# Nanobody substitutions at an interface with enamine/imine deaminase

The target was enamine/imine deaminase from Pseudomonadota.

Target sequence: MKPETIHPEGWAPALGYSNGMLMPDGTLHIGGQIGWDKDKNFVEGGFIAQMEQALANIAEIVRAAGGDVTDVGRLTWFVKDKAEYLAHQREVGQAYRRVFGKHFPAMSMLIVQDLVEDDALIEIEATAFIAPST

Starting nanobody, numbered sequentially along its chain: EVQLVESGGGLVQPGGSLRLSCAASGFEVMEDAMSWVRQAPGKGLEWIGRIYVIGYLKYNPSLKSLVTISRDNSKNTLYLQMNSLRAEDTATYYCARAGDGVLADLGGFDIWGQGTTVTVSS

The two are predicted to dock like this:
């Protein structure tokens, strides 16, 4: 069996990458998601809004693969501005809860100098496990 | 109603260990930065450490080798493990929720527990 490309219905084309790759063993590799919507328009509202949108994008990719956010095993966070994260802890926690509920995968958060998309404040990549069909 | 309740305090001998618990209700401990602070008899508040929403921990450098903060989101509970306790660690221990936008070690707590008393004595 070969890997399956996962691309949520109605999303703008992924050019030069895949939003998700579902391996035959059930591993779902989710490409880094930034704070833009399905049409590649960045959401307004700064760091918190982009964070929530990036998490929502991950949830949509997992659902498109037949799973749910509780199937996500790992999140890796790439953040440009540490002070934004540290200064807004309640808003971070509430935004997280709205998308992932009480599910806490293995996580790392790294501060990076820049992200490829000029308007991106945060990028989050993920790994999930989607049980293979019986 | 938002509430924090500390437990696990008591009498312990020097060199001993103790784990304090802080049970939260009315909010989720994972949704905010949470801190431990203590107050020795006749002294001001001393910050012990803080756990941030995505797992980052910051400790008071003078206590870092003696304490460990952890969080169990499924039990909505914050923990303080203390090891190699000394007489000077006798204090009332509080957990606290930081208000939004607070970066200071002791500033801006909006919810406090009632505290649990630890006495380190022969």
């Amino acid at each position: 069996m070969k890997p399956e490309t996962i691309h949520p219905e109605g999303w703008a084309p992924a050019l030069g990458y895949s939003n998700g790759m579902l391996m035959p063993d059930g591993t779902l590799h989710i490409g880094g998601q930034i704070g833009w919507d399905k049409d590649k328009n960045f959401v307004e509202g700064g760091f918190i809004a982009q964070m929530e949108q990036a998490l929502a994008n991950i949830a949509e990719i997992v659902r498109a693969a037949g799973g749910d956010v509780t199937d996500v095993g790992r999140l890796t966070w790439f953040v440009k501005d540490k002070a934004e994260y540290l200064a807004h802890q309640r808003e971070v926690g509430q935004a997280y809860r709205r998308v992932f509920g009480k599910h806490f995968p293995a996580m790392s958060m790294l501060i990076v100098q820049d992200l490829v998309e000029d308007d991106a404040l945060i990028e989050i990549e993920a790994t999930a496990f989607i049980a293979p069909s019986t | 109603e938002v509430q924090l309740v500390e437990s696990g305090g008591g009498l312990v001998q020097p060199g001993g260990s103790l784990r304090l618990s802080c049970a939260a209700s009315g909010f989720e401990v994972m949704e905010d930065a949470m801190s431990w602070v203590r107050q020795a008899p006749g002294k001001g508040l001393e910050w012990i450490g803080r756990i941030y929403v995505i797992g980052y921990l910051k400790y008071n450098p003078s206590l870092k080798s003696l304490v460990t903060i952890s969080r169990d989101n499924s039990k909505n509970t914050l923990y303080l493990q203390m090891n190699s306790l000394r007489a000077e660690d006798t204090a009332t221990y509080y957990c606290a929720r930081a208000g939004d936008g607070v970066l200071a070690d002791l500033g801006g707590f909006d919810i406090w527990g009632q505290g649990t008393t630890v006495t380190v004595s022969s």

All structures and binding effects described here were computed rather than measured, and they may be mistaken.

## CDR1 and the surface around target Arg97

The first mutant changed binder glutamate 31 to phenylalanine, and the modelled interaction became stronger. Glu31 had rested against target Gly93 and Arg97, forming a salt bridge with the arginine. Phe31 gave up that bridge but kept both neighbours and also reached target Gly101, Lys102 and Phe104. Nearby, binder Val53 gained contact with target Phe104, while binder Glu28 and Met30 lost their packing against target Arg97 and Tyr96, respectively. The broader surface covered by the ring probably outweighed these losses. This mutant became the baseline.

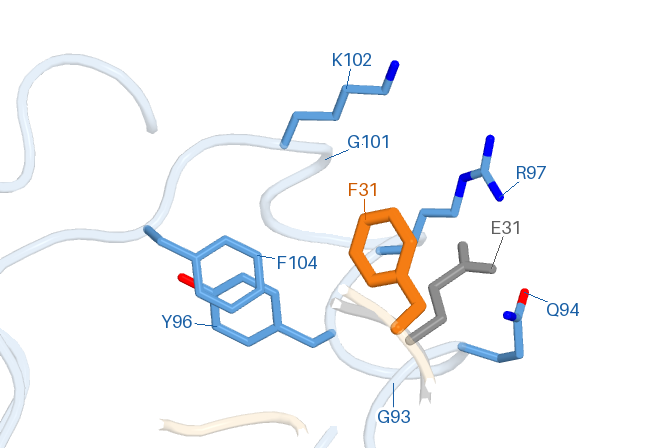
Binder glutamate 31 (gray) to phenylalanine (orange), with target residues including Gly93, Arg97, Lys102 and Phe104 in blue. These views use one predicted model apiece and draw its polar contacts as dashes; the text counts only contacts that most of the models share.

Changing binder phenylalanine 31 to isoleucine made the modelled interaction much weaker. No reliable bound arrangement emerged, so the new contacts could not be examined. Isoleucine is hydrophobic too, but its short, branched side chain may have been unable to span the surface from target Gly93 to Phe104. Phe31 was retained.

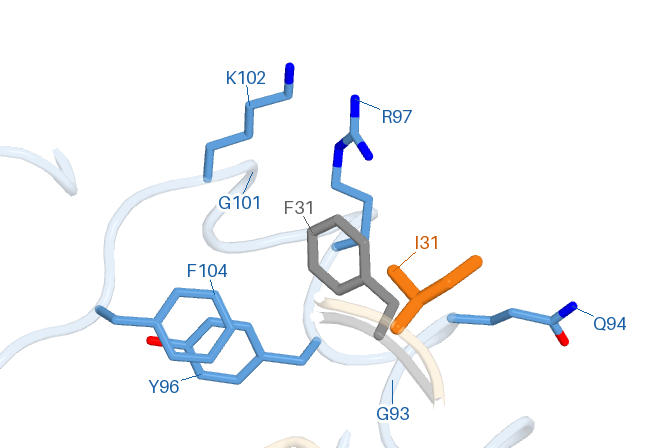
Binder phenylalanine 31 to isoleucine, beside target Gly93, Arg97 and Phe104.

## The hydrophobic patch at CDR2 and the flanking loops

A double mutant combined binder glutamate 28 to aspartate with isoleucine 54 to leucine. The strength of the modelled interaction was essentially unchanged. In CDR1, Asp28 preserved the salt bridges to target Arg97 and Lys102. In CDR2, Leu54 still lay against target Trp77, Tyr85 and Met107 and added Tyr96, but its backbone hydrogen bond to Tyr85 disappeared, as did the contact between binder Val53 and target Phe104. Both substitutions conserved side-chain chemistry, and the gains and losses may have balanced. Neither was kept.

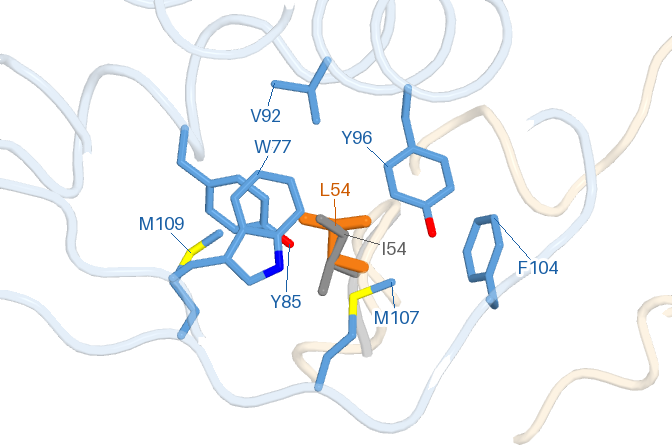
Binder isoleucine 54 to leucine, among target Trp77, Tyr85, Tyr96 and Met107.

In CDR3, the substitution of binder glycine 99 to phenylalanine left the modelled interaction about as strong as before. Glycine had only grazed target Arg90, and the ring found no lasting partner on the target. Added hydrophobic surface apparently offered little with nothing to cover, and the baseline stayed the same.

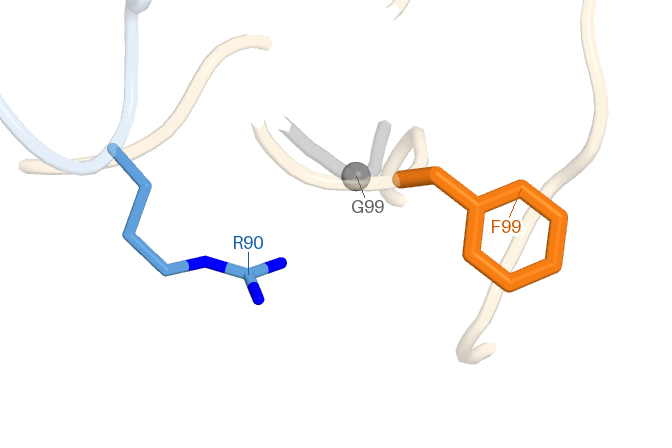
Binder glycine 99 to phenylalanine, with target Arg90.

When binder valine 53 in CDR2 was changed to histidine, the modelled interaction weakened sharply. Valine had made a backbone hydrogen bond to target Gln89 and nestled against Gln89, Val92, Gly93 and Phe104. The histidine mutant could not be placed with confidence. A larger, more polar ring plausibly fitted poorly so close to the target helix, and the substitution was dropped.

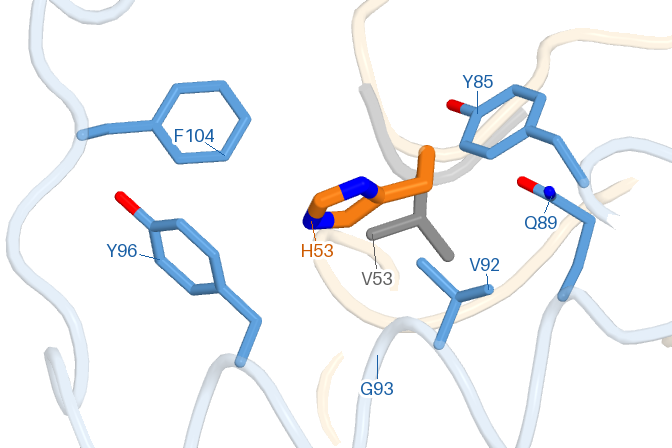
Binder valine 53 to histidine, near target Gln89, Val92, Gly93 and Phe104.

Two CDR3 substitutions, glycine 99 to threonine and leucine 103 to phenylalanine, together made no appreciable difference to the modelled interaction. Thr99, like glycine, merely brushed target Arg90. Binder Leu103 had leaned on target Leu86 and Ala87, whereas Phe103 held no consistent contact. The contacts did not explain why this loss was tolerated. Neither substitution was carried forward.

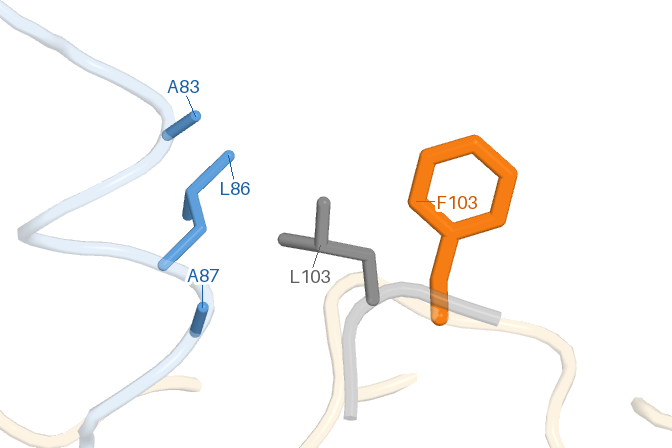
Binder leucine 103 to phenylalanine, with target Ala83, Leu86 and Ala87.

The change of binder valine 53 to leucine weakened the modelled interaction. Leu53 kept the backbone hydrogen bond to target Gln89 and still touched Val92, Gly93 and Phe104, but it no longer packed against Gln89. Taken with the histidine mutant, this suggested that the site preferred a compact side chain, since even a modestly larger hydrophobic one carried a cost. Val53 remained.

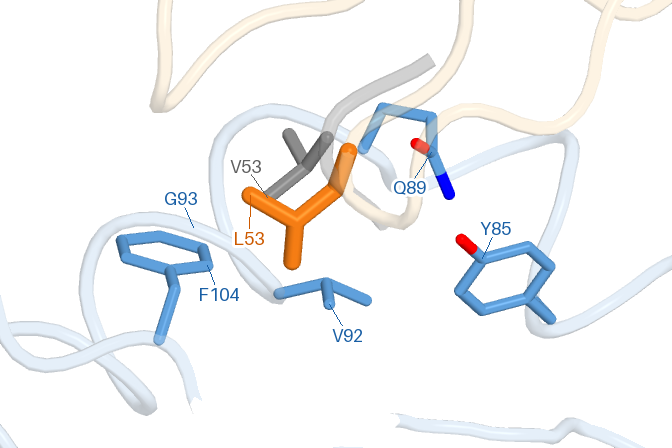
Binder valine 53 to leucine, beside target Gln89, Val92, Gly93 and Phe104.

## CDR3 beside target Arg90

The next mutant paired binder alanine 98 to asparagine with glycine 99 to lysine, and the modelled interaction grew stronger. The substituted residues' own contacts hardly changed: position 98 kept its backbone hydrogen bond to target Arg90, and position 99 still only skimmed that residue. The gains appeared in their neighbours. Binder Arg97 now packed against target Arg90, while binder Asp100 met target His88 and hydrogen-bonded to the backbone of target Gln89. The pair may have settled the loop into a more favorable shape, although neither substitution could be credited alone. Both entered the baseline alongside Phe31.

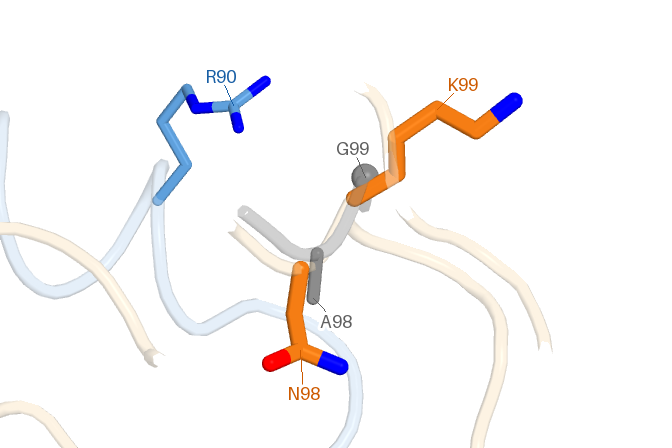
Binder alanine 98 to asparagine and glycine 99 to lysine, with target Arg90.

## The target's strands and adjoining helices

Converting binder isoleucine 54 to serine greatly weakened the modelled interaction. Isoleucine had covered target Trp77, Met107 and Met109 on the strands, together with Tyr85 on a helix. The serine mutant yielded no dependable complex. Its small, polar side chain probably left this hydrophobic patch unfilled, and it was not adopted.

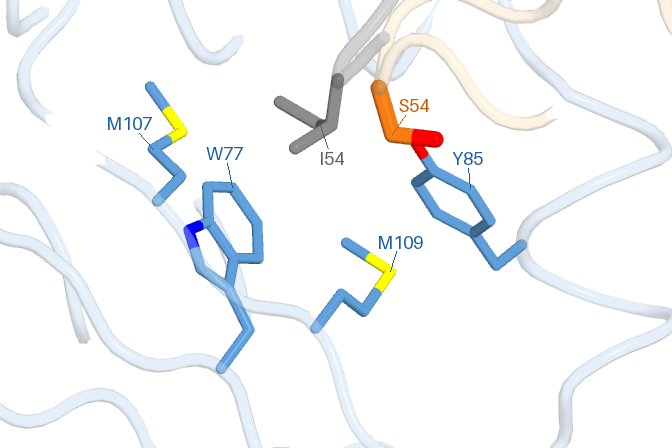
Binder isoleucine 54 to serine, facing target Trp77, Tyr85, Met107 and Met109.

With binder glutamate 28 changed to tyrosine, the modelled interaction held roughly steady. The salt bridges to target Arg97 and Lys102 gave way to packing against both residues and a hydrogen bond to Lys102. Long basic side chains offer hydrocarbon surface as well as charge, which may explain why an aromatic residue served about as well as an acid. The baseline kept Glu28.

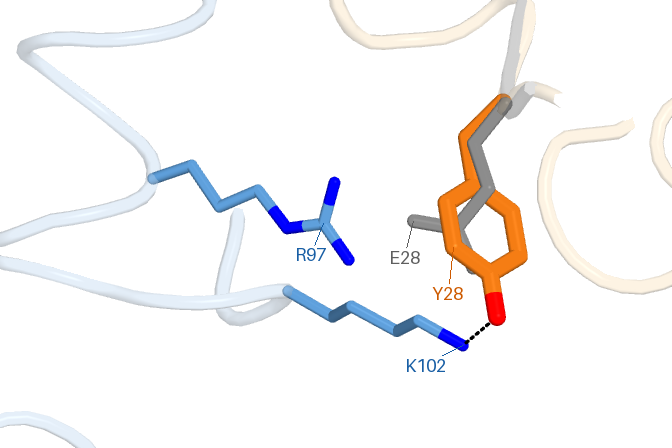
Binder glutamate 28 to tyrosine, beside target Arg97 and Lys102.

Binder alanine 33 to lysine, combined with lysine 99 to arginine, gave a far weaker modelled interaction. Ala33 in CDR1 had sat against target Gln89, while binder Lys99 had scarcely reached target Arg90. The mutant's position on the target was uncertain. Because position 99 had accepted varied side chains, crowding or unfavorable charge from Lys33 seemed the likelier cause, but the substitutions were not tested separately. Both were discarded.

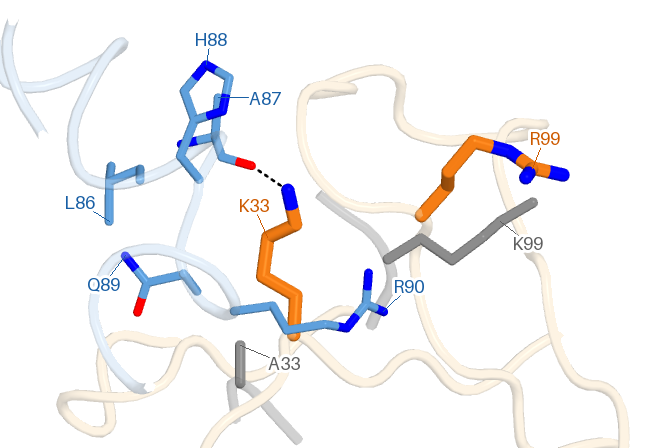
Binder alanine 33 to lysine and lysine 99 to arginine, with target Leu86 through Arg90.

After binder phenylalanine 31 was changed to tryptophan, the modelled interaction was much weaker. Phenylalanine had fitted among target Gly93, Arg97 and the loop bearing Phe104, but no trustworthy arrangement was found for tryptophan. The fused rings may have been too bulky. Since isoleucine had also fared badly, shape appeared to matter here beyond hydrophobicity, and Phe31 stayed.

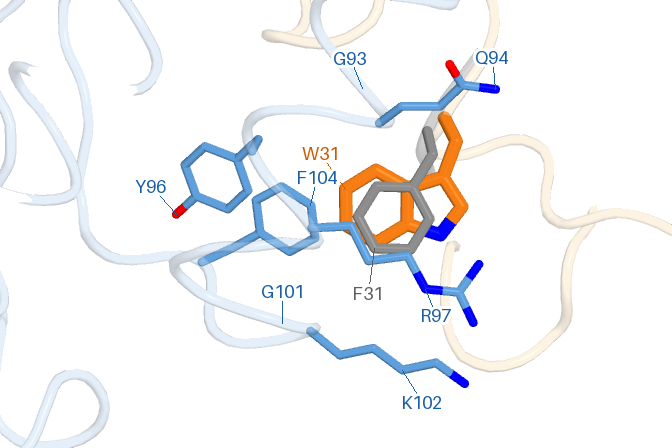
Binder phenylalanine 31 to tryptophan, near target Gly93, Arg97, Lys102 and Phe104.

Changing binder isoleucine 54 to phenylalanine strengthened the modelled interaction. Phe54 retained the contacts with target Trp77, Tyr85, Met107 and Met109 and extended to Val92, Tyr96 and Phe104, though the backbone hydrogen bond to Tyr85 was lost. Elsewhere, binder Leu103 gained contact with target Ala83, while binder Phe31, Tyr52 and Val53 lost their packing against target Gly101, Tyr85 and Val92, respectively. The ring probably filled the hydrophobic patch more completely, a reading consistent with the poor result for serine and the neutral one for the mutant containing leucine. Phe54 joined the baseline.

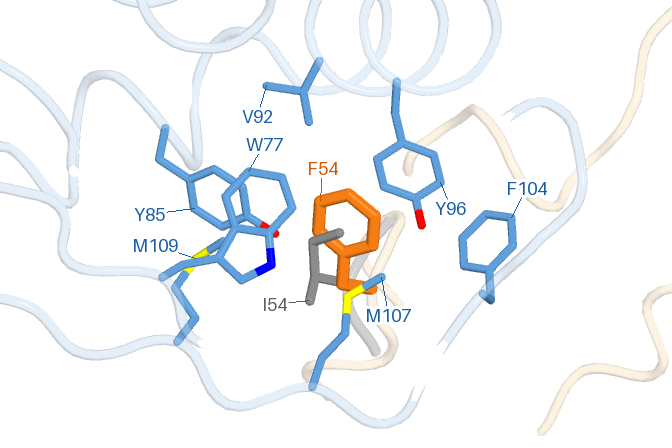
Binder isoleucine 54 to phenylalanine, among target Trp77, Tyr85, Val92, Tyr96, Phe104, Met107 and Met109.

## The charges around target Arg90

Lengthening binder aspartate 32 to glutamate in CDR1 had little effect on the modelled interaction. Either acid formed a salt bridge with target Arg90, and glutamate also packed against it. The charge pairing seemed to tolerate either length, and Asp32 was retained.

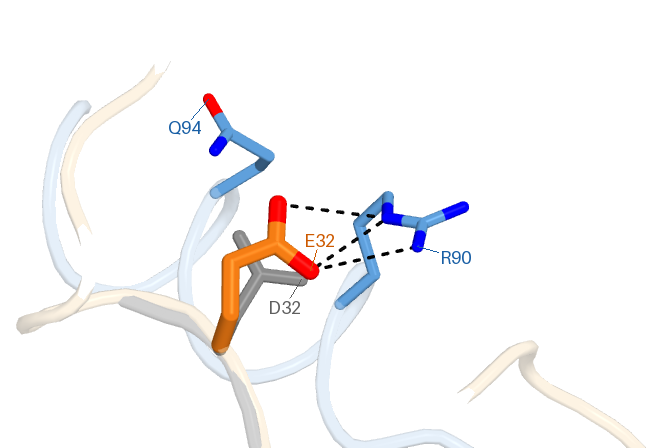
Binder aspartate 32 to glutamate, with target Arg90 and Gln94.

The substitution of binder arginine 97 to lysine in CDR3 left the modelled interaction far weaker. The arginine had packed against target Arg90 despite their shared positive charge. Lysine remained close to that charge but lost the packing. The flat guanidinium groups of arginines can stack together, so lysine may have kept the repulsion without a compensating contact. Binder Arg97 stayed in place.

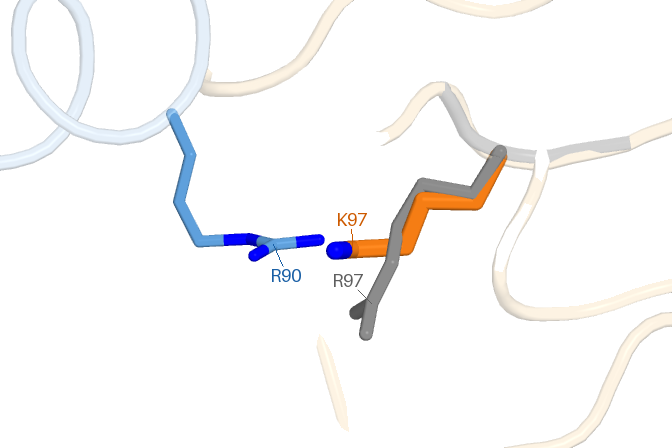
Binder arginine 97 to lysine, beside target Arg90.

## The interface as a whole

The best design differed from the start by Phe31, Phe54, Asn98 and Lys99. Its modelled interaction was much stronger than that of the starting nanobody, and its interface was predicted with confidence.

Final nanobody sequence: EVQLVESGGGLVQPGGSLRLSCAASGFEVMFDAMSWVRQAPGKGLEWIGRIYVFGYLKYNPSLKSLVTISRDNSKNTLYLQMNSLRAEDTATYYCARNKDGVLADLGGFDIWGQGTTVTVSS

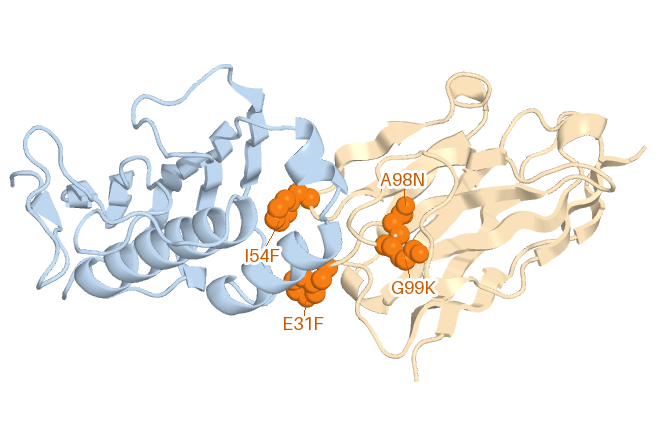
The final complex, with the target in pale blue, the binder in pale orange and the side chains that differ from the start as orange spheres.

The predictions favored a binder with closely fitted hydrophobic side chains: phenylalanine at position 54 for the patch around target Trp77, Tyr85 and Met107, phenylalanine at 31 against target Gly93, Arg97 and Phe104, and a compact valine at 53 beside target Gln89. Around target Arg90, the favored design supplied salt bridges from an acid at position 32 and from Asp110, packing from its own Arg97, and a CDR3 carrying Asn98 and Lys99 together. Binder positions 28 and 99 were more permissive.

By the same predictions, the binder residues to avoid were isoleucine or tryptophan at 31, histidine or leucine at 53, serine at 54, lysine at 97, and the pairing of Lys33 with Arg99.